The target is a tyrosine-type recombinase/integrase from Acinetobacter baumannii.

Target sequence: SSWSTCHKILHILMFITSFEEQNITYRSCSNLRIHLFTEQRIEEKYIQLSQYSYAKANLSMRVLRAVYRFSIMYYQNKNCEVIIPRINPVNLLKKKQLWEEIPPRRNYIDVDNLTKWVQAIIEYKGRGQENETNKDFLLTLILTGLFRNECESLHWKNIDLEEGTLSFINPYNNVYYKIYMGNFLWHLMKKRRIQNKGEWVFPSVKSESGHIINISKFRKKINEQCNLSFTFQDLRRTFYFVLNHLTNKPLASKRTDQYEEKLDVKNIAHAQDMRNRMNKVEQIILGPYRDELIKSININL

Starting minibinder sequence: MSEEKLLEDALEAIFDNPNDPEKTAEELKERHSEEDIATIAEILDFMPIALYGDEAVYELVDEIIDKL

This is the structural model for those sequences.
Amino acid sequence: SSWSTCHKILHILMFITSFEEQNITYRSCSNLRIHLFTEQRIEEKYIQLSQYSYAKANLSMRVLRAVYRFSIMYYQNKNCEVIIPRINPVNLLKKKQLWEEIPPRRNYIDVDNLTKWVQAIIEYKGRGQENETNKDFLLTLILTGLFRNECESLHWKNIDLEEGTLSFINPYNNVYYKIYMGNFLWHLMKKRRIQNKGEWVFPSVKSESGHIINISKFRKKINEQCNLSFTFQDLRRTFYFVLNHLTNKPLASKRTDQYEEKLDVKNIAHAQDMRNRMNKVEQIILGPYRDELIKSININL
Amino acid sequence: MSEEKLLEDALEAIFDNPNDPEKTAEELKERHSEEDIATIAEILDFMPIALYGDEAVYELVDEIIDKL
Repeated sequence: SSWSTCHKILHILMFITSFEEQNITYRSCSNLRIHLFTEQRIEEKYIQLSQYSYAKANLSMRVLRAVYRFSIMYYQNKNCEVIIPRINPVNLLKKKQLWEEIPPRRNYIDVDNLTKWVQAIIEYKGRGQENETNKDFLLTLILTGLFRNECESLHWKNIDLEEGTLSFINPYNNVYYKIYMGNFLWHLMKKRRIQNKGEWVFPSVKSESGHIINISKFRKKINEQCNLSFTFQDLRRTFYFVLNHLTNKPLASKRTDQYEEKLDVKNIAHAQDMRNRMNKVEQIILGPYRDELIKSININL
Repeated sequence: MSEEKLLEDALEAIFDNPNDPEKTAEELKERHSEEDIATIAEILDFMPIALYGDEAVYELVDEIIDKL
């Protein structure tokens, strides 16, 4: 993007505060004054916005909370004039129960519908490299749990083909994480590297960035073909559901007092058998098509 | 139209139609050319991950992009 992170932060802050406040002045990132939102001021703003719309007030505060969370982490290690509160001031609204929690969405693709979805991808008839890139992208997304924009901007420097891993350092919060690839995804990435000599895993000559953007049209076509309705977040939720609930060690305990174990692939959990779990994720998600897909890749190599 | 103005229009539509991605996208499409809509979608798609650090906000923005 041609816009810096600081400009986007400034615009969001100005929009949220523009409800009749004129004292906030922004010249550059080094002069950002996000400390102006004390807990008291945020509470007053929440009450003011609630007079017009409870939903608008709640959304504004969730966005503001996210902006403070980012700013605290982003500016922690920078030598600049930004004055950052140590505690997110929006948290007061939660303590006073002025803020209604939104329950998490639980939509995901069940096993029977996964077979239909994968079949639709395999059978989708399109033309050229763009069609193959779109198919590979959707499969990568559901097999990694990446956010859409993380997957869109996958760079070959993020891929270790010898180890079979994807790794990231998020430039906004410096969080390092590593994702182990199962056998299908590993072969897919080797194929894509042979076929794509540029810097992007999913290139596009049509975008200014050089990589795929806004794959929504293709996702909608797949949904229509399999008569299903999944969002990109449904794909991410499906990955985590399969990883956390369906790849548990089936012989680990006879008791089955089920301690629900949640694995965050962005944290360093890196059990030595994480690759085995990713292979099981592939078996569950790709189902009967996994071996066919691997075979298809090997023929072309 | 400038990317700054397009971002402001997108934020206005988002906050004027909270938790309603379909209406948000409809209002933006009514007020903007197809070229400007493509720019809005790209701007929203590349917003800093910190804005998407709240899963509800991320899902809302992602659904808006999907309907543009």

All structures and effects described here come from computational prediction, and real binding may differ.

## Variant 1: L7Y

L7Y makes a better predicted binder than the starting design. In the binder's first helix, leucine only grazes target H11. Tyrosine lies against target W3, K8 and H11 and hydrogen-bonds to the K8 backbone, so its greater reach probably helps. This variant becomes the template, the best design so far, on which further edits are made.

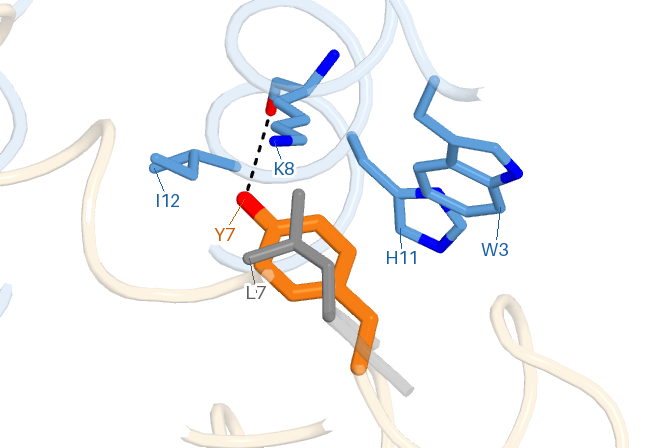
L7Y beside target W3, K8, H11 and I12, with the old side chain in gray, the new one in orange and target residues in blue. In every panel, a dashed line is a polar contact in that particular model; the description keeps to bonds found in a majority of the models.

## Variant 2: F15V

With F15V, predicted affinity falls. Binder F15, also in helix 1, spans a largely hydrophobic patch made of the target's own F15, I16, L59, S60 and V63. Valine reaches only target F15 and S60, and seems too short to cover the rest. The template keeps phenylalanine.

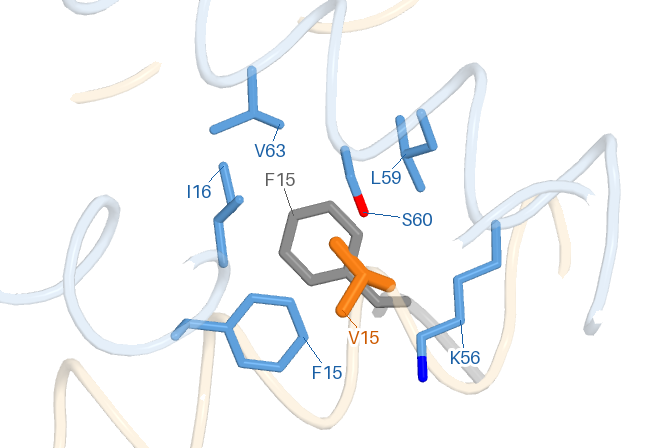
F15V with target F15, I16, L59, S60 and V63.

## Variant 3: I43W

I43W leaves predicted affinity about the same. In helix 3, isoleucine brushes target S1 and K8, whereas tryptophan rests against K8 and I12. Binder Y7 meanwhile loses its packing against target K8 and H11, so one contact may simply be traded for another. The edit is not kept.

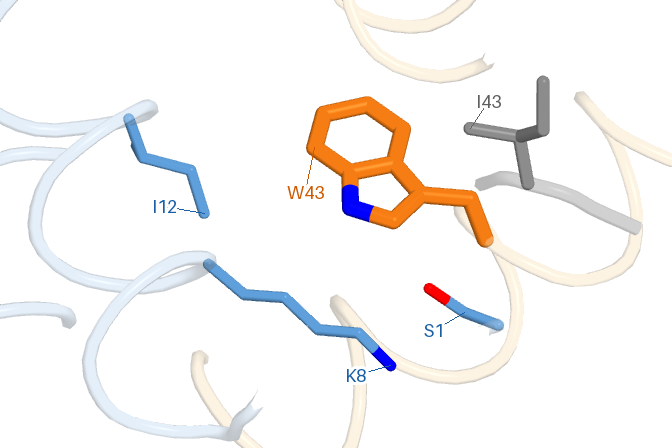
I43W with target S1, K8 and I12.

## Variant 4: E3D/Y7L

E3D/Y7L is a poorer predicted binder. Near the start of helix 1, E3 hydrogen-bonds to target S2, while the shorter aspartate finds no steady partner. Leucine at position 7 retains only target K8, and binder E4 and E8 lose their packing against target H11. The helix seems less well seated, but the effects of the two edits cannot be separated. Both are dropped.

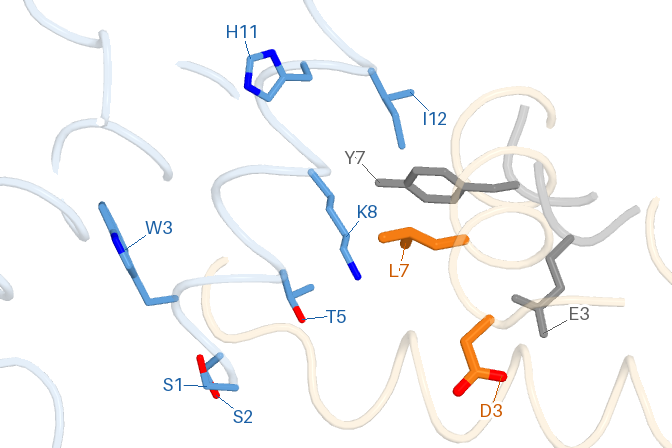
E3D/Y7L with target S2, W3, K8 and H11.

## Variant 5: Y7G

Predicted affinity falls with Y7G. Tyrosine's packing and its hydrogen bond to the target K8 backbone disappear, leaving a faint contact with target W3. Glycine has no side chain to cover this surface and also tends to destabilize helices; either could contribute. The template is unchanged.

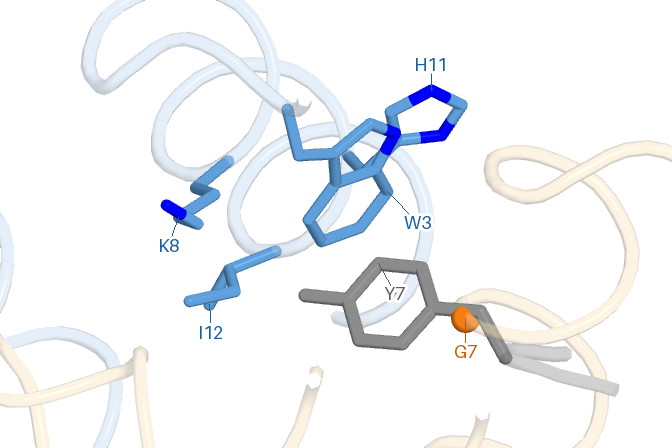
Y7G with target W3, K8, H11 and I12.

## Variant 6: E8Y/P48L

E8Y/P48L brings a large rise in predicted affinity. In helix 1, Y8 preserves glutamate's hydrogen bond and packing with target H11 and extends to target F15. In helix 3, L48 settles against target N149, which proline hardly reaches.

Both edits plausibly bury more surface, and replacing proline may also steady the helix. Since they arrive together, neither can take the credit alone. Both enter the template.

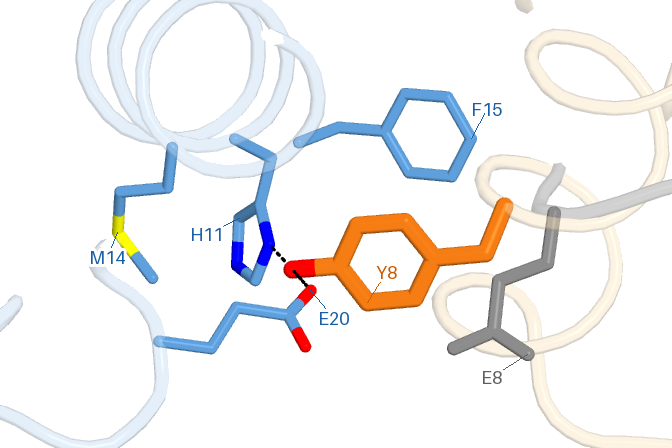
E8Y with target H11, M14, F15 and E20.

## Variant 7: F15L/Y52F

F15L/Y52F makes little difference to predicted affinity. L15 still meets target F15, L59 and S60, but not I16, K56 or V63. In helix 3, F52 stays against target F147, N149 and E150, though it loses tyrosine's hydrogen bond to N149 and its contact with P171. Preserving large hydrophobic side chains may be enough here, although opposing effects could also cancel. Neither edit is kept.

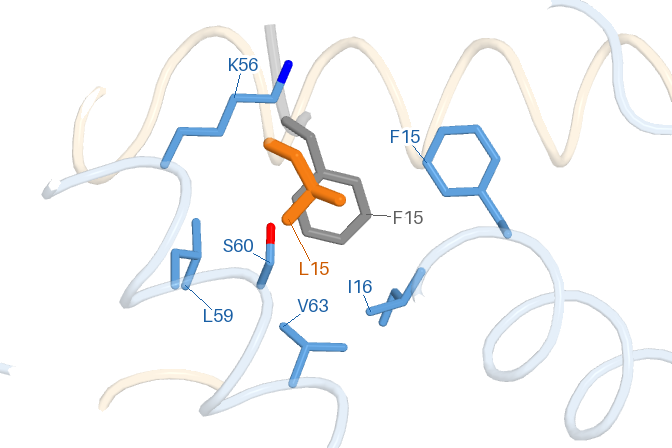
F15L with target F15, I16, K56, L59, S60 and V63.

## Variant 8: Y7L

Y7L gives a better predicted binder. Leucine gives up the packing and backbone hydrogen bond at target K8, but lies against target W3, H11 and I12, a much fuller fit than it has in the starting design.

The contacts alone do not explain why it now beats tyrosine, reversing variant 1. The template has since acquired Y8 and L48, so the preference at position 7 appears to depend on the rest of the binder. L7 is carried forward.

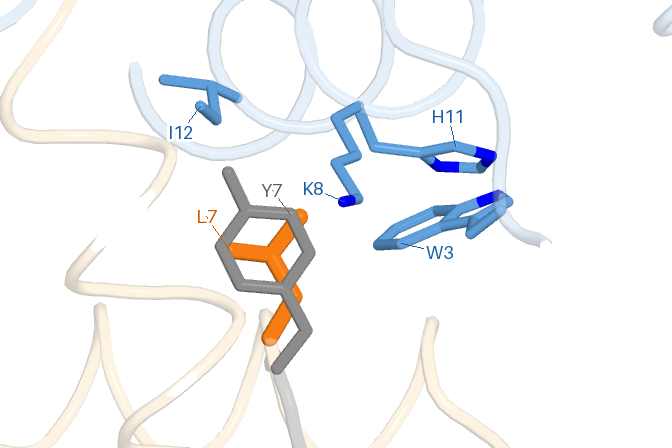
Y7L with target W3, K8, H11 and I12.

## Variant 9: Y58M

Predicted affinity falls sharply with Y58M. In helix 4, Y58 sits against target F147, N149 and Q233 and hydrogen-bonds to N149. Methionine holds only F147, and binder Y52 also loses its hold on target N149. A flexible side chain with no hydroxyl seems a poor substitute on this partly polar surface. Y58 stays.

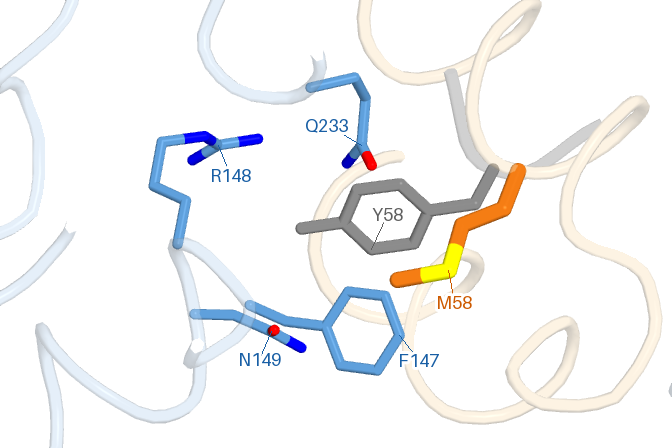
Y58M with target F147, R148, N149 and Q233.

## Variant 10: E55Y

The E55Y variant is a poorer predicted binder. E55, in helix 4, touches target F147 and forms a salt bridge with target R236. Tyrosine contacts both and adds target K254, but cannot pair charges. The bridge from binder D66 to target K220 also goes. Charge pairing may matter more here than added surface, and the edit is dropped.

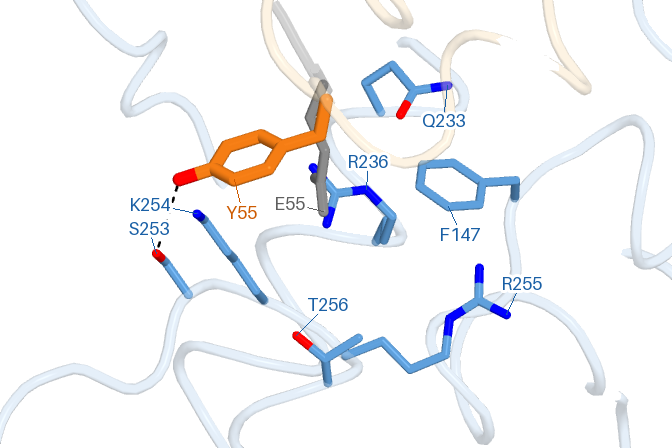
E55Y with target F147, R236 and K254.

## Variant 11: L11E

L11E causes a large fall in predicted affinity. Either side chain at this helix 1 position meets target I12 and F15, but glutamate brings a charge to those nonpolar residues. The likely cost is shedding its water without gaining a compensating partner. Binder E3 and L7 also lose contact with target W3. The template keeps L11.

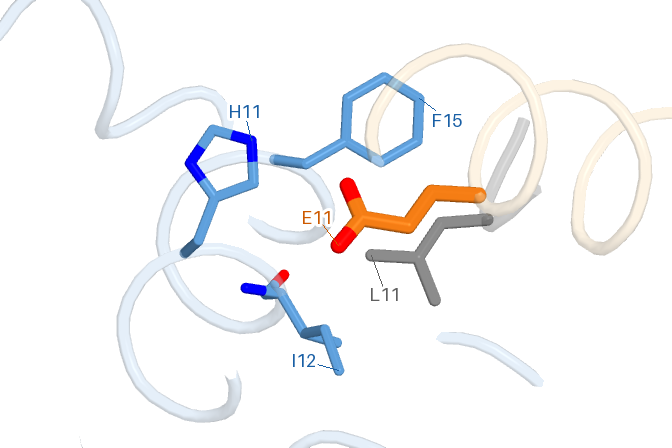
L11E with target H11, I12 and F15.

## Variant 12: Y58F

With Y58F, the design is a poorer predicted binder. Phenylalanine remains against target F147 but loses Q233 and N149, including the hydrogen bond. Only the hydroxyl has been removed, which suggests that it helps hold the ring in place. The fall is smaller than with methionine, so the ring probably contributes too. The edit is not kept.

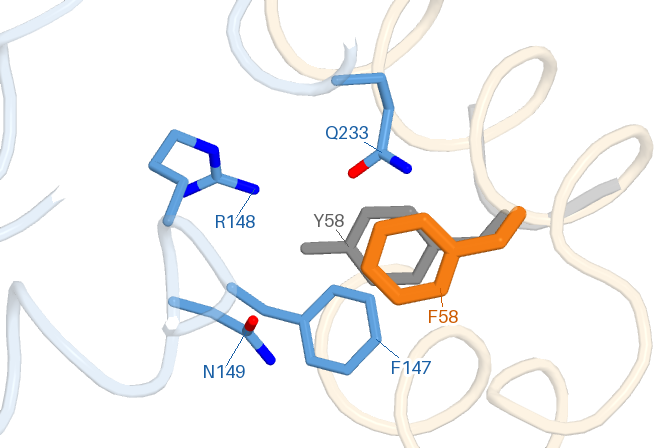
Y58F with target F147, R148, N149 and Q233.

## Variant 13: I43L/E63Q

Predicted affinity holds roughly steady with I43L/E63Q. L43 reaches target K8, where isoleucine has no steady contact in this template. In helix 4, Q63 gives up the salt bridge to target R105 and only skims R105 and T231. These changes may offset each other, or both may be minor. The template stands.

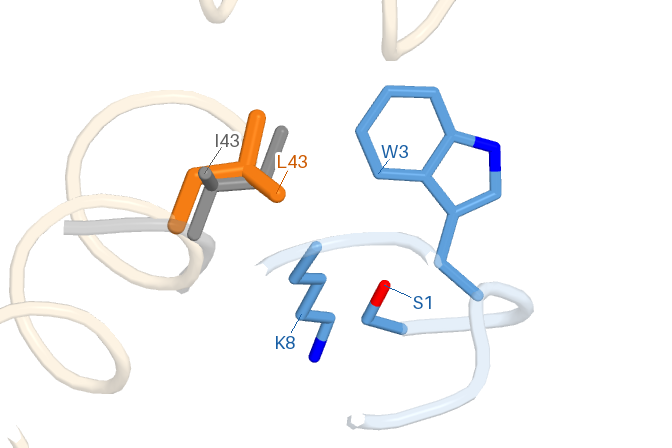
I43L with target S1, W3 and K8.

## Variant 14: L48I/I65G

L48I/I65G lowers predicted affinity. I48 meets target N149 as leucine does, and G65 in helix 4 loses only a glancing contact with target R148. Elsewhere, binder M47 slips off target I12 and binder Y58 packs less against target N149. Isoleucine and especially glycine favor helices less than the residues they replace, which may unsettle the fit, but neither edit is tested alone. Both are dropped.

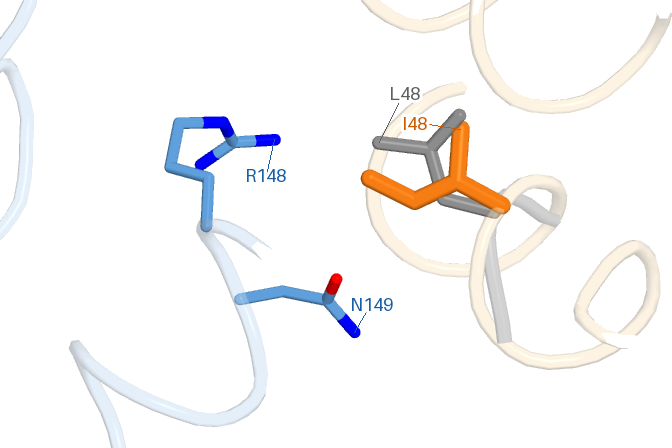
L48I with target R148 and N149.

## Variant 15: Y58V

Y58V is a far poorer predicted binder. Valine keeps target F147 but loses N149 and Q233, as methionine and phenylalanine do. Lacking both ring and hydroxyl, it fares worse than phenylalanine, supporting the inference that both parts of tyrosine count. Y58 remains.

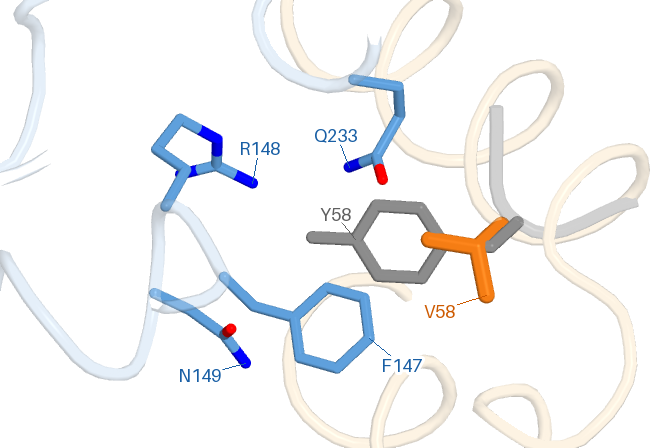
Y58V with target F147, R148, N149 and Q233.

## Variant 16: E4Q

After E4Q, predicted affinity is essentially unchanged. Like glutamate, glutamine at this helix 1 position rests against target W3 and H11, and it adds a hydrogen bond to the target Q22 backbone. Such a bond may gain little over one to water, and the negative charge appears dispensable. The edit is not kept.

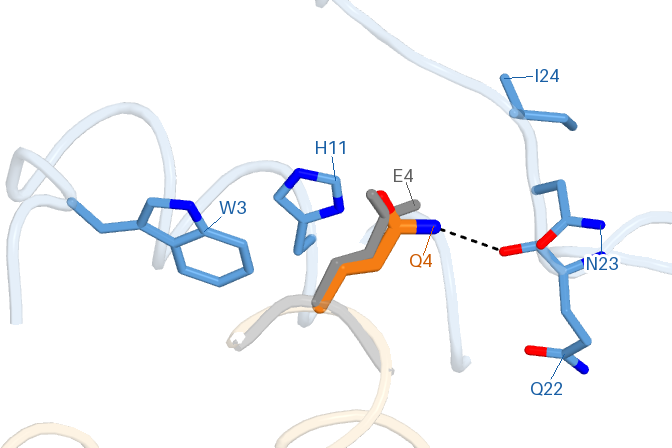
E4Q with target W3, H11 and Q22.

## Variant 17: E63Q

E63Q alone gives a comparable predicted binder. The salt bridge to target R105 fades to a light touch, as in variant 13. Binder E59 also pairs with R105 in the template, which may make this bridge redundant. The template keeps E63.

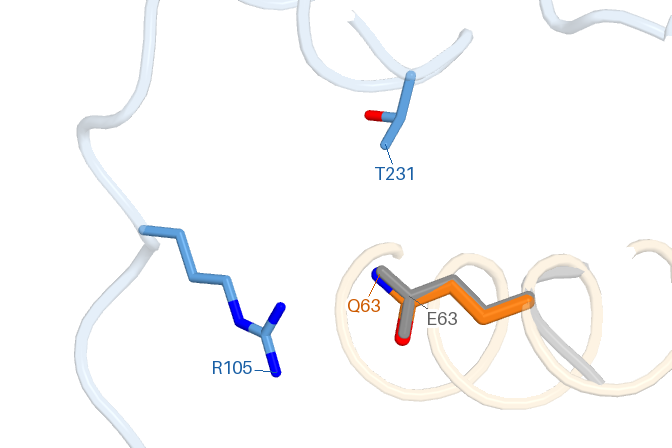
E63Q with target R105 and T231.

## What the target wants

The best design overall is variant 8, a far better predicted binder than the start. With position 7 back to leucine, it differs only by E8Y/P48L.

Final sequence: MSEEKLLYDALEAIFDNPNDPEKTAEELKERHSEEDIATIAEILDFMLIALYGDEAVYELVDEIIDKL

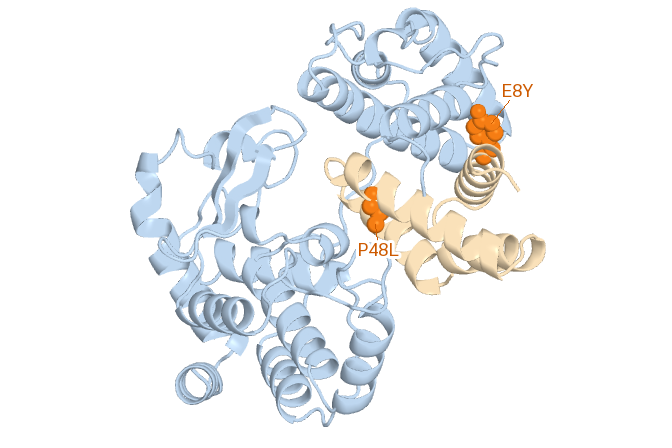
The final complex, with the target in pale blue, the binder in pale orange and side chains that differ from the start as orange spheres.

Along binder helix 1, the predictions favor hydrophobic cover for the target surface around W3, I12, F15 and L59. Binder position 11 suits a nonpolar residue such as leucine. Position 15 needs a large one: phenylalanine works, leucine is tolerated alongside Y52F, and valine falls short. Position 7 takes leucine or tyrosine depending on context, with leucine preferred once the favored Y8/L48 pair is present.

Near target F147, N149 and Q233, the predictions favor tyrosine at binder position 58, apparently for both its ring and its hydroxyl. They also favor keeping binder E55 paired with target R236. Binder D16, D45, D54, E59, D62 and D66 meet other basic target residues, though their importance is untested, while positions 4, 43 and 63 tolerate the substitutions tried.

The changes to avoid are a charge at binder position 11, a small side chain at 15, and loss of Y58 or E55. Glycine in the binder's helices also accompanies lower predicted affinity in both variants that introduce it.